# Mutating a minibinder against a CHY-type domain-containing protein

The target is a CHY-type domain-containing protein: MPQQDDVRPGVDAVRGVDLDAQSRCAHYHGAADIVAIKFMCCGVYYACTDCHAAVADHPAQVWPSDRWDERAIRCGACASTLTIATYLNGTPACPVCGAGFNPRCRSHHHYYFAVPAE

The starting minibinder is: SEKEKVARLKAEIEKLFDKMSKEHYKKNSKRARKLHHRFYHLMDEVDEEENLEKLKKLFEEMKKIFEELLNQ

Here is the predicted structure of the unmutated complex.
């Protein structure tokens, strides 16, 4: 069954465009593009900012740096969630299941989190 | 060797990607994000490319995208 806007109460459902079972989307569909992000504006997981822009009825808001203890990162391989701090400070891999995350995503972390300029 | 030249060129492209990424963060405009998206997906082609002349063509395209970013 294709993964669509399958939101359940208090759940980790992921929204987006052309999602697969590991939350790859129309905009990012490489093997390691399996991270979904909970957006600060709505508390809903989306596969990327372009998915949020296409599906949501409001603009995205970034997580301020004093909120990085929030569990806003979802691994598409095992469905575990991580805090923002764990994700940004860790290697590009799920600490629970070991699945690889795309390391080039750090080039646009500022779409989601208030990271300092490099 | 040609293999060494390919590896060195891929390293140069990675350096340009770092510059591209930092500059697009600074500008943080809709156009900057579009240019970065184009550049970002060309990195997938770079990863798979082993032909030096094709890689040089990719590099020239990527340099043009970076110049567009700088000129906005």

All structures and binding effects here are predicted by computation, and none is measured.

## E to P at position 14, F to Y at 17, S to A at 21, D to S at 47

Binder E14 and D47 form salt bridges with target R104, while F17 rests against target R104 and S107, and S21 against S107. What happens when all four change?

The mutant ranks far lower than the start, with no reliable binding pose. Lost charge pairing and a proline in helix 1 are plausible causes.

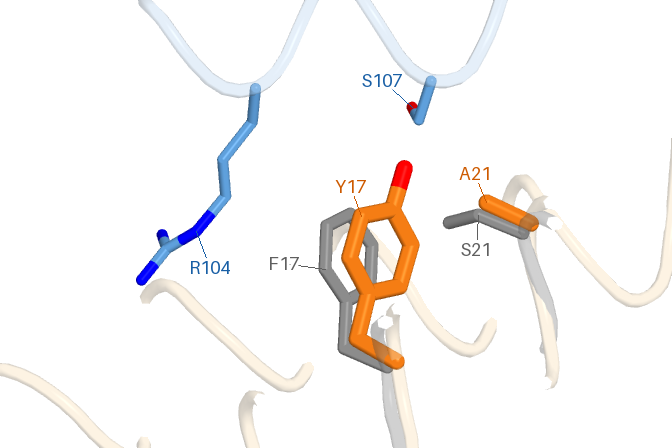
F to Y at position 17 and S to A at 21, overlaid on the earlier pose by target R104 and S107, with old side chains gray, new ones orange and target residues blue. In every panel, a dashed line is a polar contact in that particular model; the discussion ignores those that don't recur across predictions.

## D to N at position 44

Binder D44 only grazes target R104. Does its charge matter?

Removing it is predicted to be neutral. N44 grazes the same arginine, probably too lightly for charge to count.

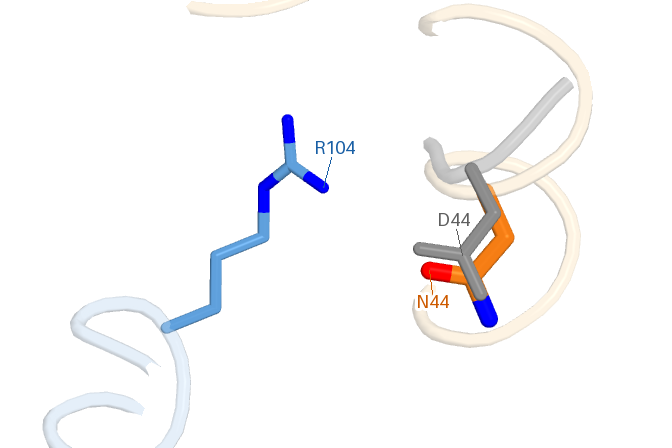
D to N at position 44, beside target R104.

## H to E at position 24, H to R at 36, Y to Q at 40, D to P at 47

Binder H24, H36 and Y40 hydrogen-bond to target Y111, S107 and N102 respectively, and D47 pairs with target R104. How do their replacements fare?

They rank far lower, and no dependable pose emerges. Proline may distort helix 2, and glutamine lacks tyrosine's broad packing surface.

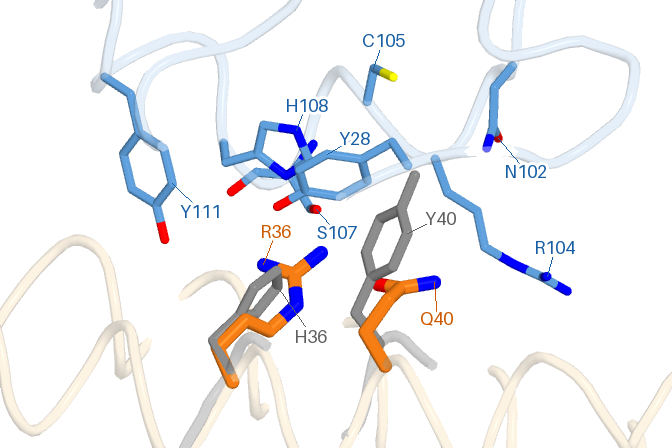
Y to Q at position 40 and H to R at 36, overlaid on the earlier pose near target Y28, N102 and S107.

## H to F at positions 24 and 36

Binder H24 lies against target H110 and Y111, and H36 against target S107. Do nonpolar rings suit these sites?

The pair is predicted to be strongly deleterious, leaving the binder's placement uncertain. Phenylalanine cannot make the histidines' side-chain hydrogen bonds, which may be why.

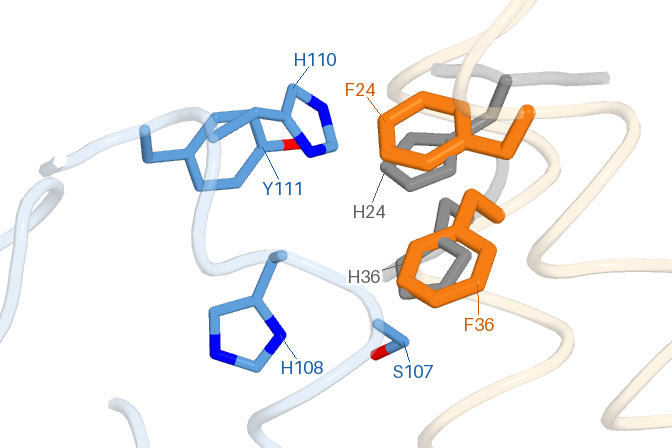
H to F at positions 24 and 36, near target S107, H110 and Y111.

## S to A at position 21

Binder S21 sits against target S107. What is its hydroxyl worth?

Apparently little, since the rank hardly moves. A21 keeps the contact, and binder H36 gains one with target H108.

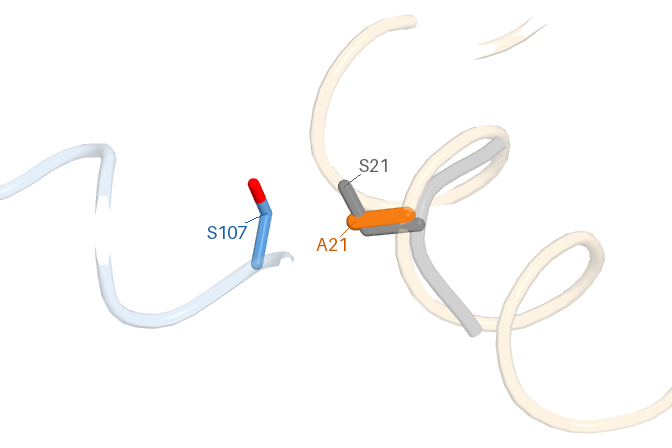
S to A at position 21, beside target S107.

## K to R at position 22, H to N at 24, R to P at 33, D to N at 47

Binder K22 touches target E118, H24 and R33 touch target Y111, and D47 pairs with target R104. Where does this mutant land?

It ranks far lower and has no convincing pose. A proline in helix 2 and a lost negative charge are likely contributors.

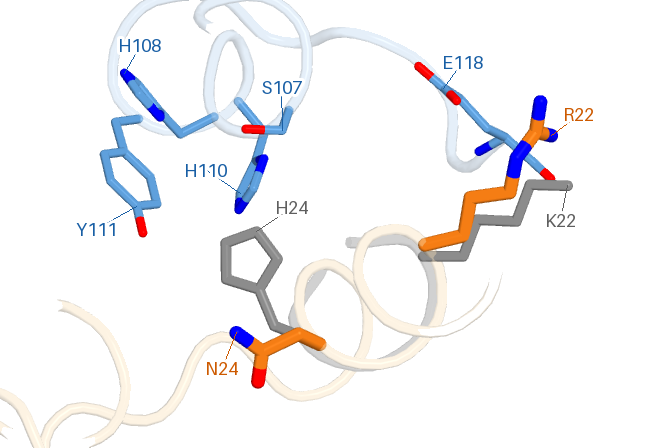
H to N at position 24 and K to R at 22, overlaid on the earlier pose near target H110, Y111 and E118.

## M to K at position 20, H to D at 36, H to R at 37, D to N at 44

Binder M20 has no steady contact, and H36 hydrogen-bonds to target S107. Binder H37 skims target H27, Y28 and D50, as D44 does target R104. What does redistributing charge do?

It is predicted to be strongly beneficial, and this mutant becomes the incumbent, the design later mutations build on. Binder R37 forms a salt bridge with target D50 and packs against H27 and Y28. Binder D36 hydrogen-bonds to target H110 and Y111, and K20 to the backbone of target S107, though binder H24 and Y25 lose hydrogen bonds. The new polar pairings probably outweigh those losses, but no single mutation can take the credit.

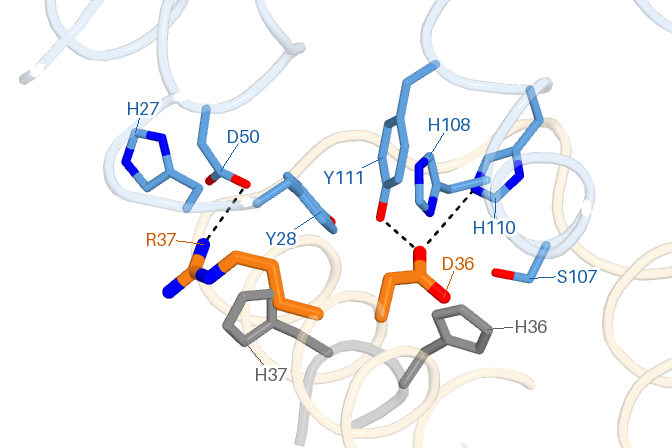
H to D at position 36 and H to R at 37, among target H27, Y28, D50, H110 and Y111.

## Y to F at position 25, R to Y at 33, D to Q at 36, R to F at 37

Binder Y25 brushes target V115, R33 and R37 pair with target D50, and D36 bonds to target H110 and Y111. Can uncharged residues serve here?

The mutant ranks far lower, without a credible pose. Target D50 loses both arginine partners, a likely cost.

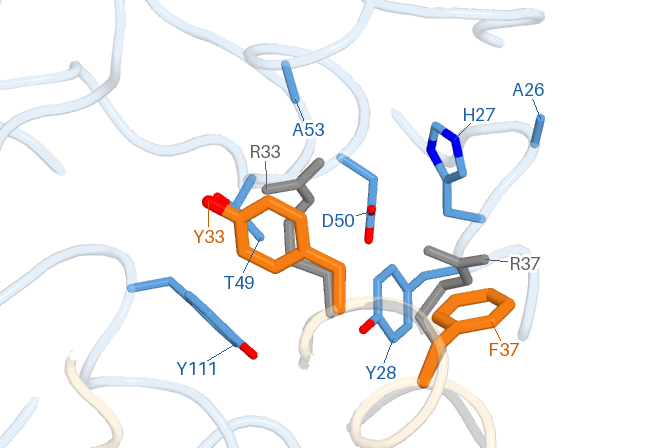
R to F at position 37 and R to Y at 33, overlaid on the earlier pose near target Y28, D50 and Y111.

## Y to K at position 25, M to L at 62

Binder Y25 scarcely reaches target V115, and M62 in helix 3 has no steady target contact. Do such peripheral positions count?

The mutant ranks higher and becomes the incumbent. Neither new residue steadily touches the target. Binder D36 gains contact with target H108 but loses its bond to H110, so the contacts offer no clear explanation.

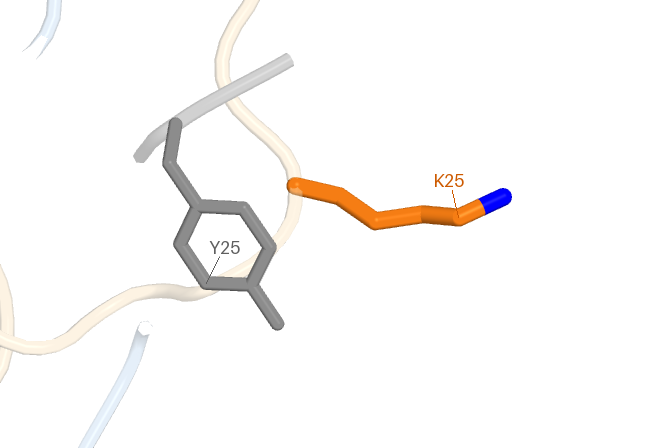
Y to K at position 25, with the old binder overlaid on the new pose.

## F to Y at position 17, H to N at 41

Binder F17 covers target R104, R106 and S107, while H41 bonds to the backbone of target H27 and leans on Y28. What follows from changing both?

The result is predicted to be deleterious. Y17 adds hydrogen bonds, and N41 keeps the backbone bond but loses target Y28. The pose shifts and binder D18 loses its salt bridge with target R106, which may contribute.

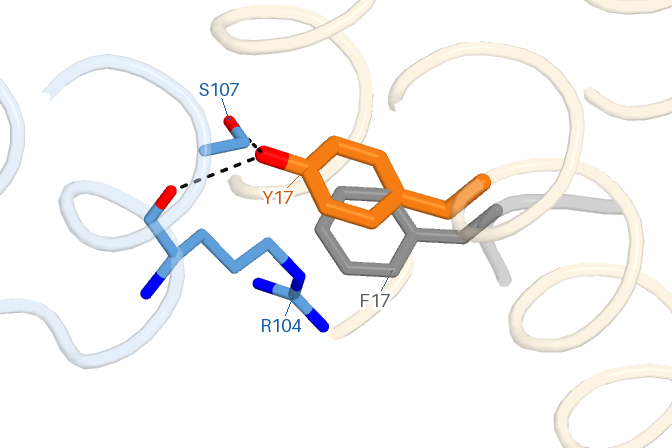
F to Y at position 17, by target R104 and S107, with the old binder overlaid on the new pose.

## F to W at position 17, S to E at 21, N to M at 28, Y to D at 40

Binder F17 and S21 meet target S107, N28 meets target Y111, and Y40 nestles among target Y28, R104, C105 and H108. How does this set compare?

It ranks far lower, with no trustworthy pose. Aspartate probably cannot fill the tyrosine's site and may repel target D33.

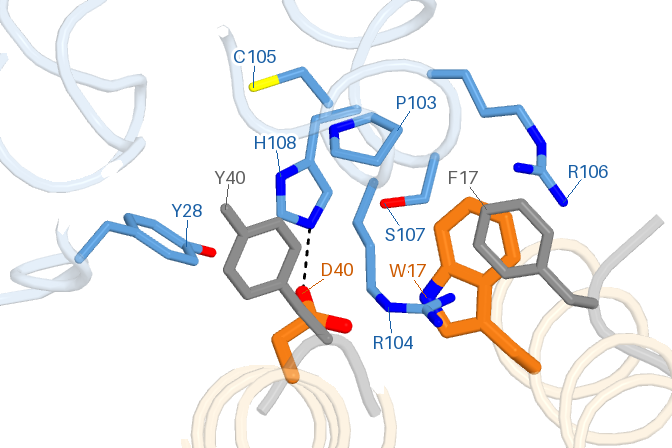
Y to D at position 40 and F to W at 17, near target Y28, R104 and H108.

## F to Y at position 17

Binder F17 lies across target R104, R106 and S107. What does tyrosine do alone?

The mutation is predicted to be neutral, so F17 stays. Y17 keeps the packing and bonds to the backbone of target R104. The earlier paired loss therefore seems to involve N41, alone or in combination.

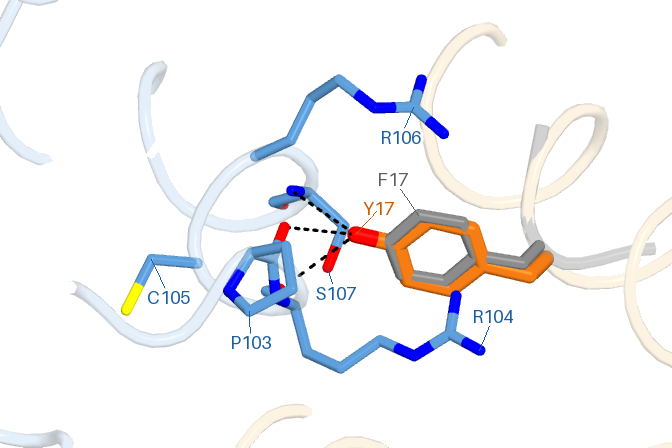
F to Y at position 17, against target R104, R106 and S107.

## E to K at position 60

Binder E60, in helix 3, makes no lasting target contact. Does reversing its charge register?

The rank is essentially unchanged, and the incumbent stays. K60 also finds no steady partner, which probably explains it.

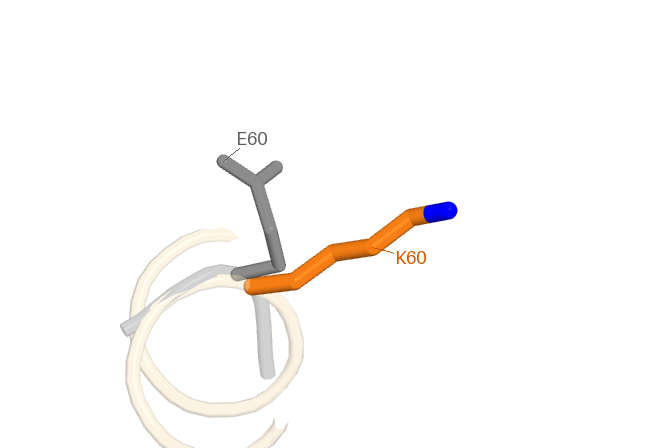
E to K at position 60, with no target residue close enough to draw.

## K to Y at position 26

Binder K26, in the loop after helix 1, touches target H110. How does a ring fare here?

Tyrosine is predicted to be beneficial and is carried forward. It still meets target H110, perhaps offering the histidine a flatter, more rigid surface. Binder H24 also gains contact with target V115, and contacts around target S107 rearrange.

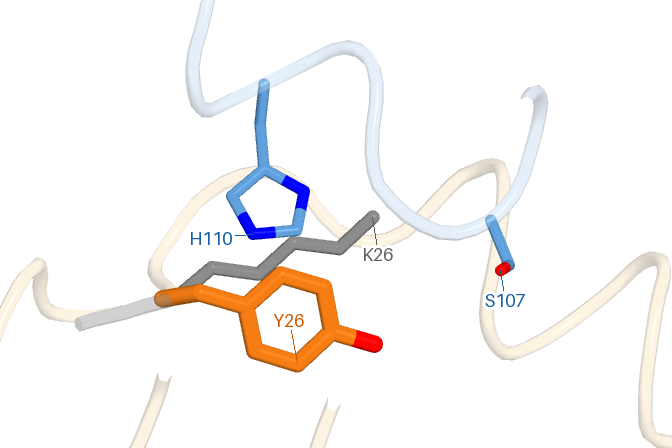
K to Y at position 26, near target S107 and H110.

## K to M at position 20, S to A at 21, H to N at 41, K to R at 56

Binder K20 bonds to the backbone of target S107, S21 touches target R106, and H41 skims target H27 and Y28. Binder K56 has no steady contact. What do these similarly sized replacements bring?

The mutant ranks far lower. Although N41 bonds to the backbone of target H27, M20 loses contact, the pose shifts, and binder Y26 and N28 leave target H110 and Y111. Losing the lysine's bond may matter, as may N41 again.

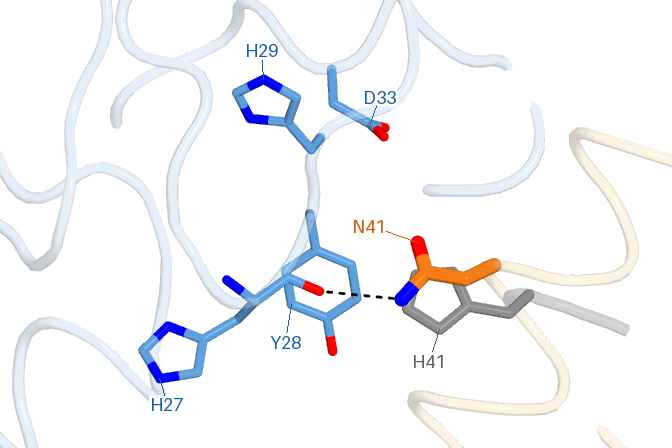
H to N at position 41, near target H27 and Y28.

## F to W at position 17, N to W at 28, R to L at 37, Y to I at 40

Binder F17 and N28 touch target R104 and Y111 respectively, R37 pairs with target D50, and Y40 bonds to target D33 and N102. Does a more hydrophobic face suit the target?

The set is predicted to be strongly deleterious, and the pose is unresolved. Leucine and isoleucine cannot supply those polar links, a plausible cause.

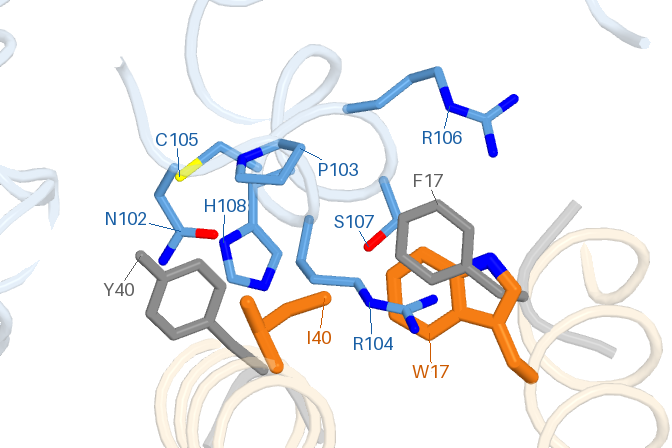
Y to I at position 40 and F to W at 17, near target N102, R104 and S107.

## N to L at position 28, R to F at 33, R to H at 37, N to T at 44

Binder N28 touches target Y111, R33 and R37 pair with target D50, and N44 now bonds to target N102. Which way does the rank go?

It falls far lower, with no reliable placement. Removing both salt bridges is again the likeliest reason, though it is not isolated.

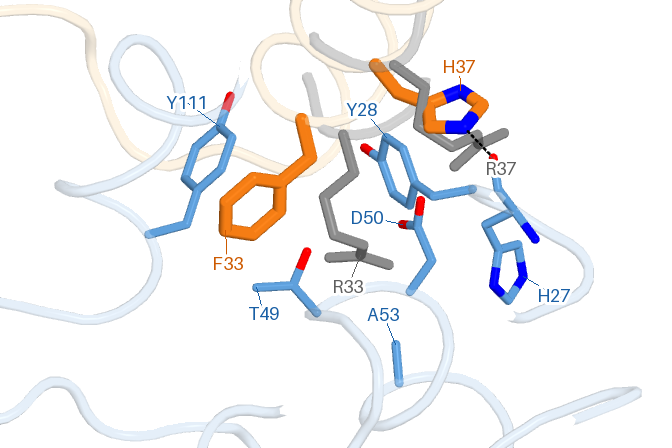
R to H at position 37 and R to F at 33, near target Y28, D50 and Y111.

## What the target wants

The best design overall is the incumbent that gained Y26, and it ranks far higher than the start. It also carries K20, K25, D36, R37, N44 and L62.

Its sequence is: SEKEKVARLKAEIEKLFDKKSKEHKYKNSKRARKLDRRFYHLMNEVDEEENLEKLKKLFEELKKIFEELLNQ

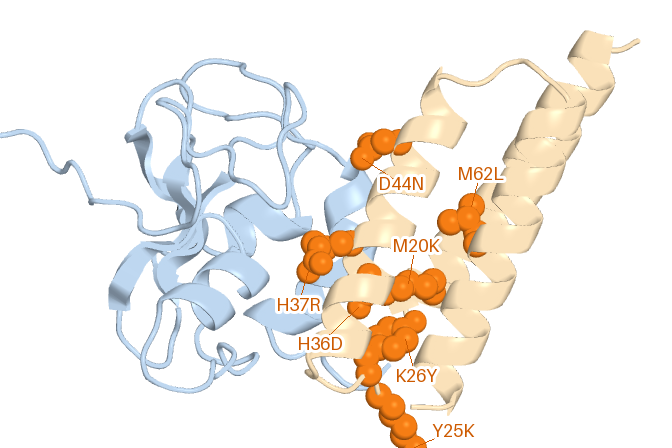
The final complex, with the target pale blue, the binder pale orange and side chains changed from the start as orange spheres.

The predictions favor complementary charges: binder arginines at 33 and 37 for target D50, and acids at 14 and 47 for target R104 and at 18 for target R106. They also favor hydrogen bonds from binder D36 to target H110 and Y111, and from K20 to target S107. Aromatic rings supply packing, with binder F or Y at 17 over target R104, Y26 against target H110, and Y40 among target Y28, R104 and H108, where it also bonds to target D33 and N102.

The predictions disfavor mutants that put proline in the contacting helices, strip the partners of target D50, replace binder Y40 or H41, or trade polar contacts for nonpolar bulk. Most of these preferences come from combined mutations, so each position's share remains an inference.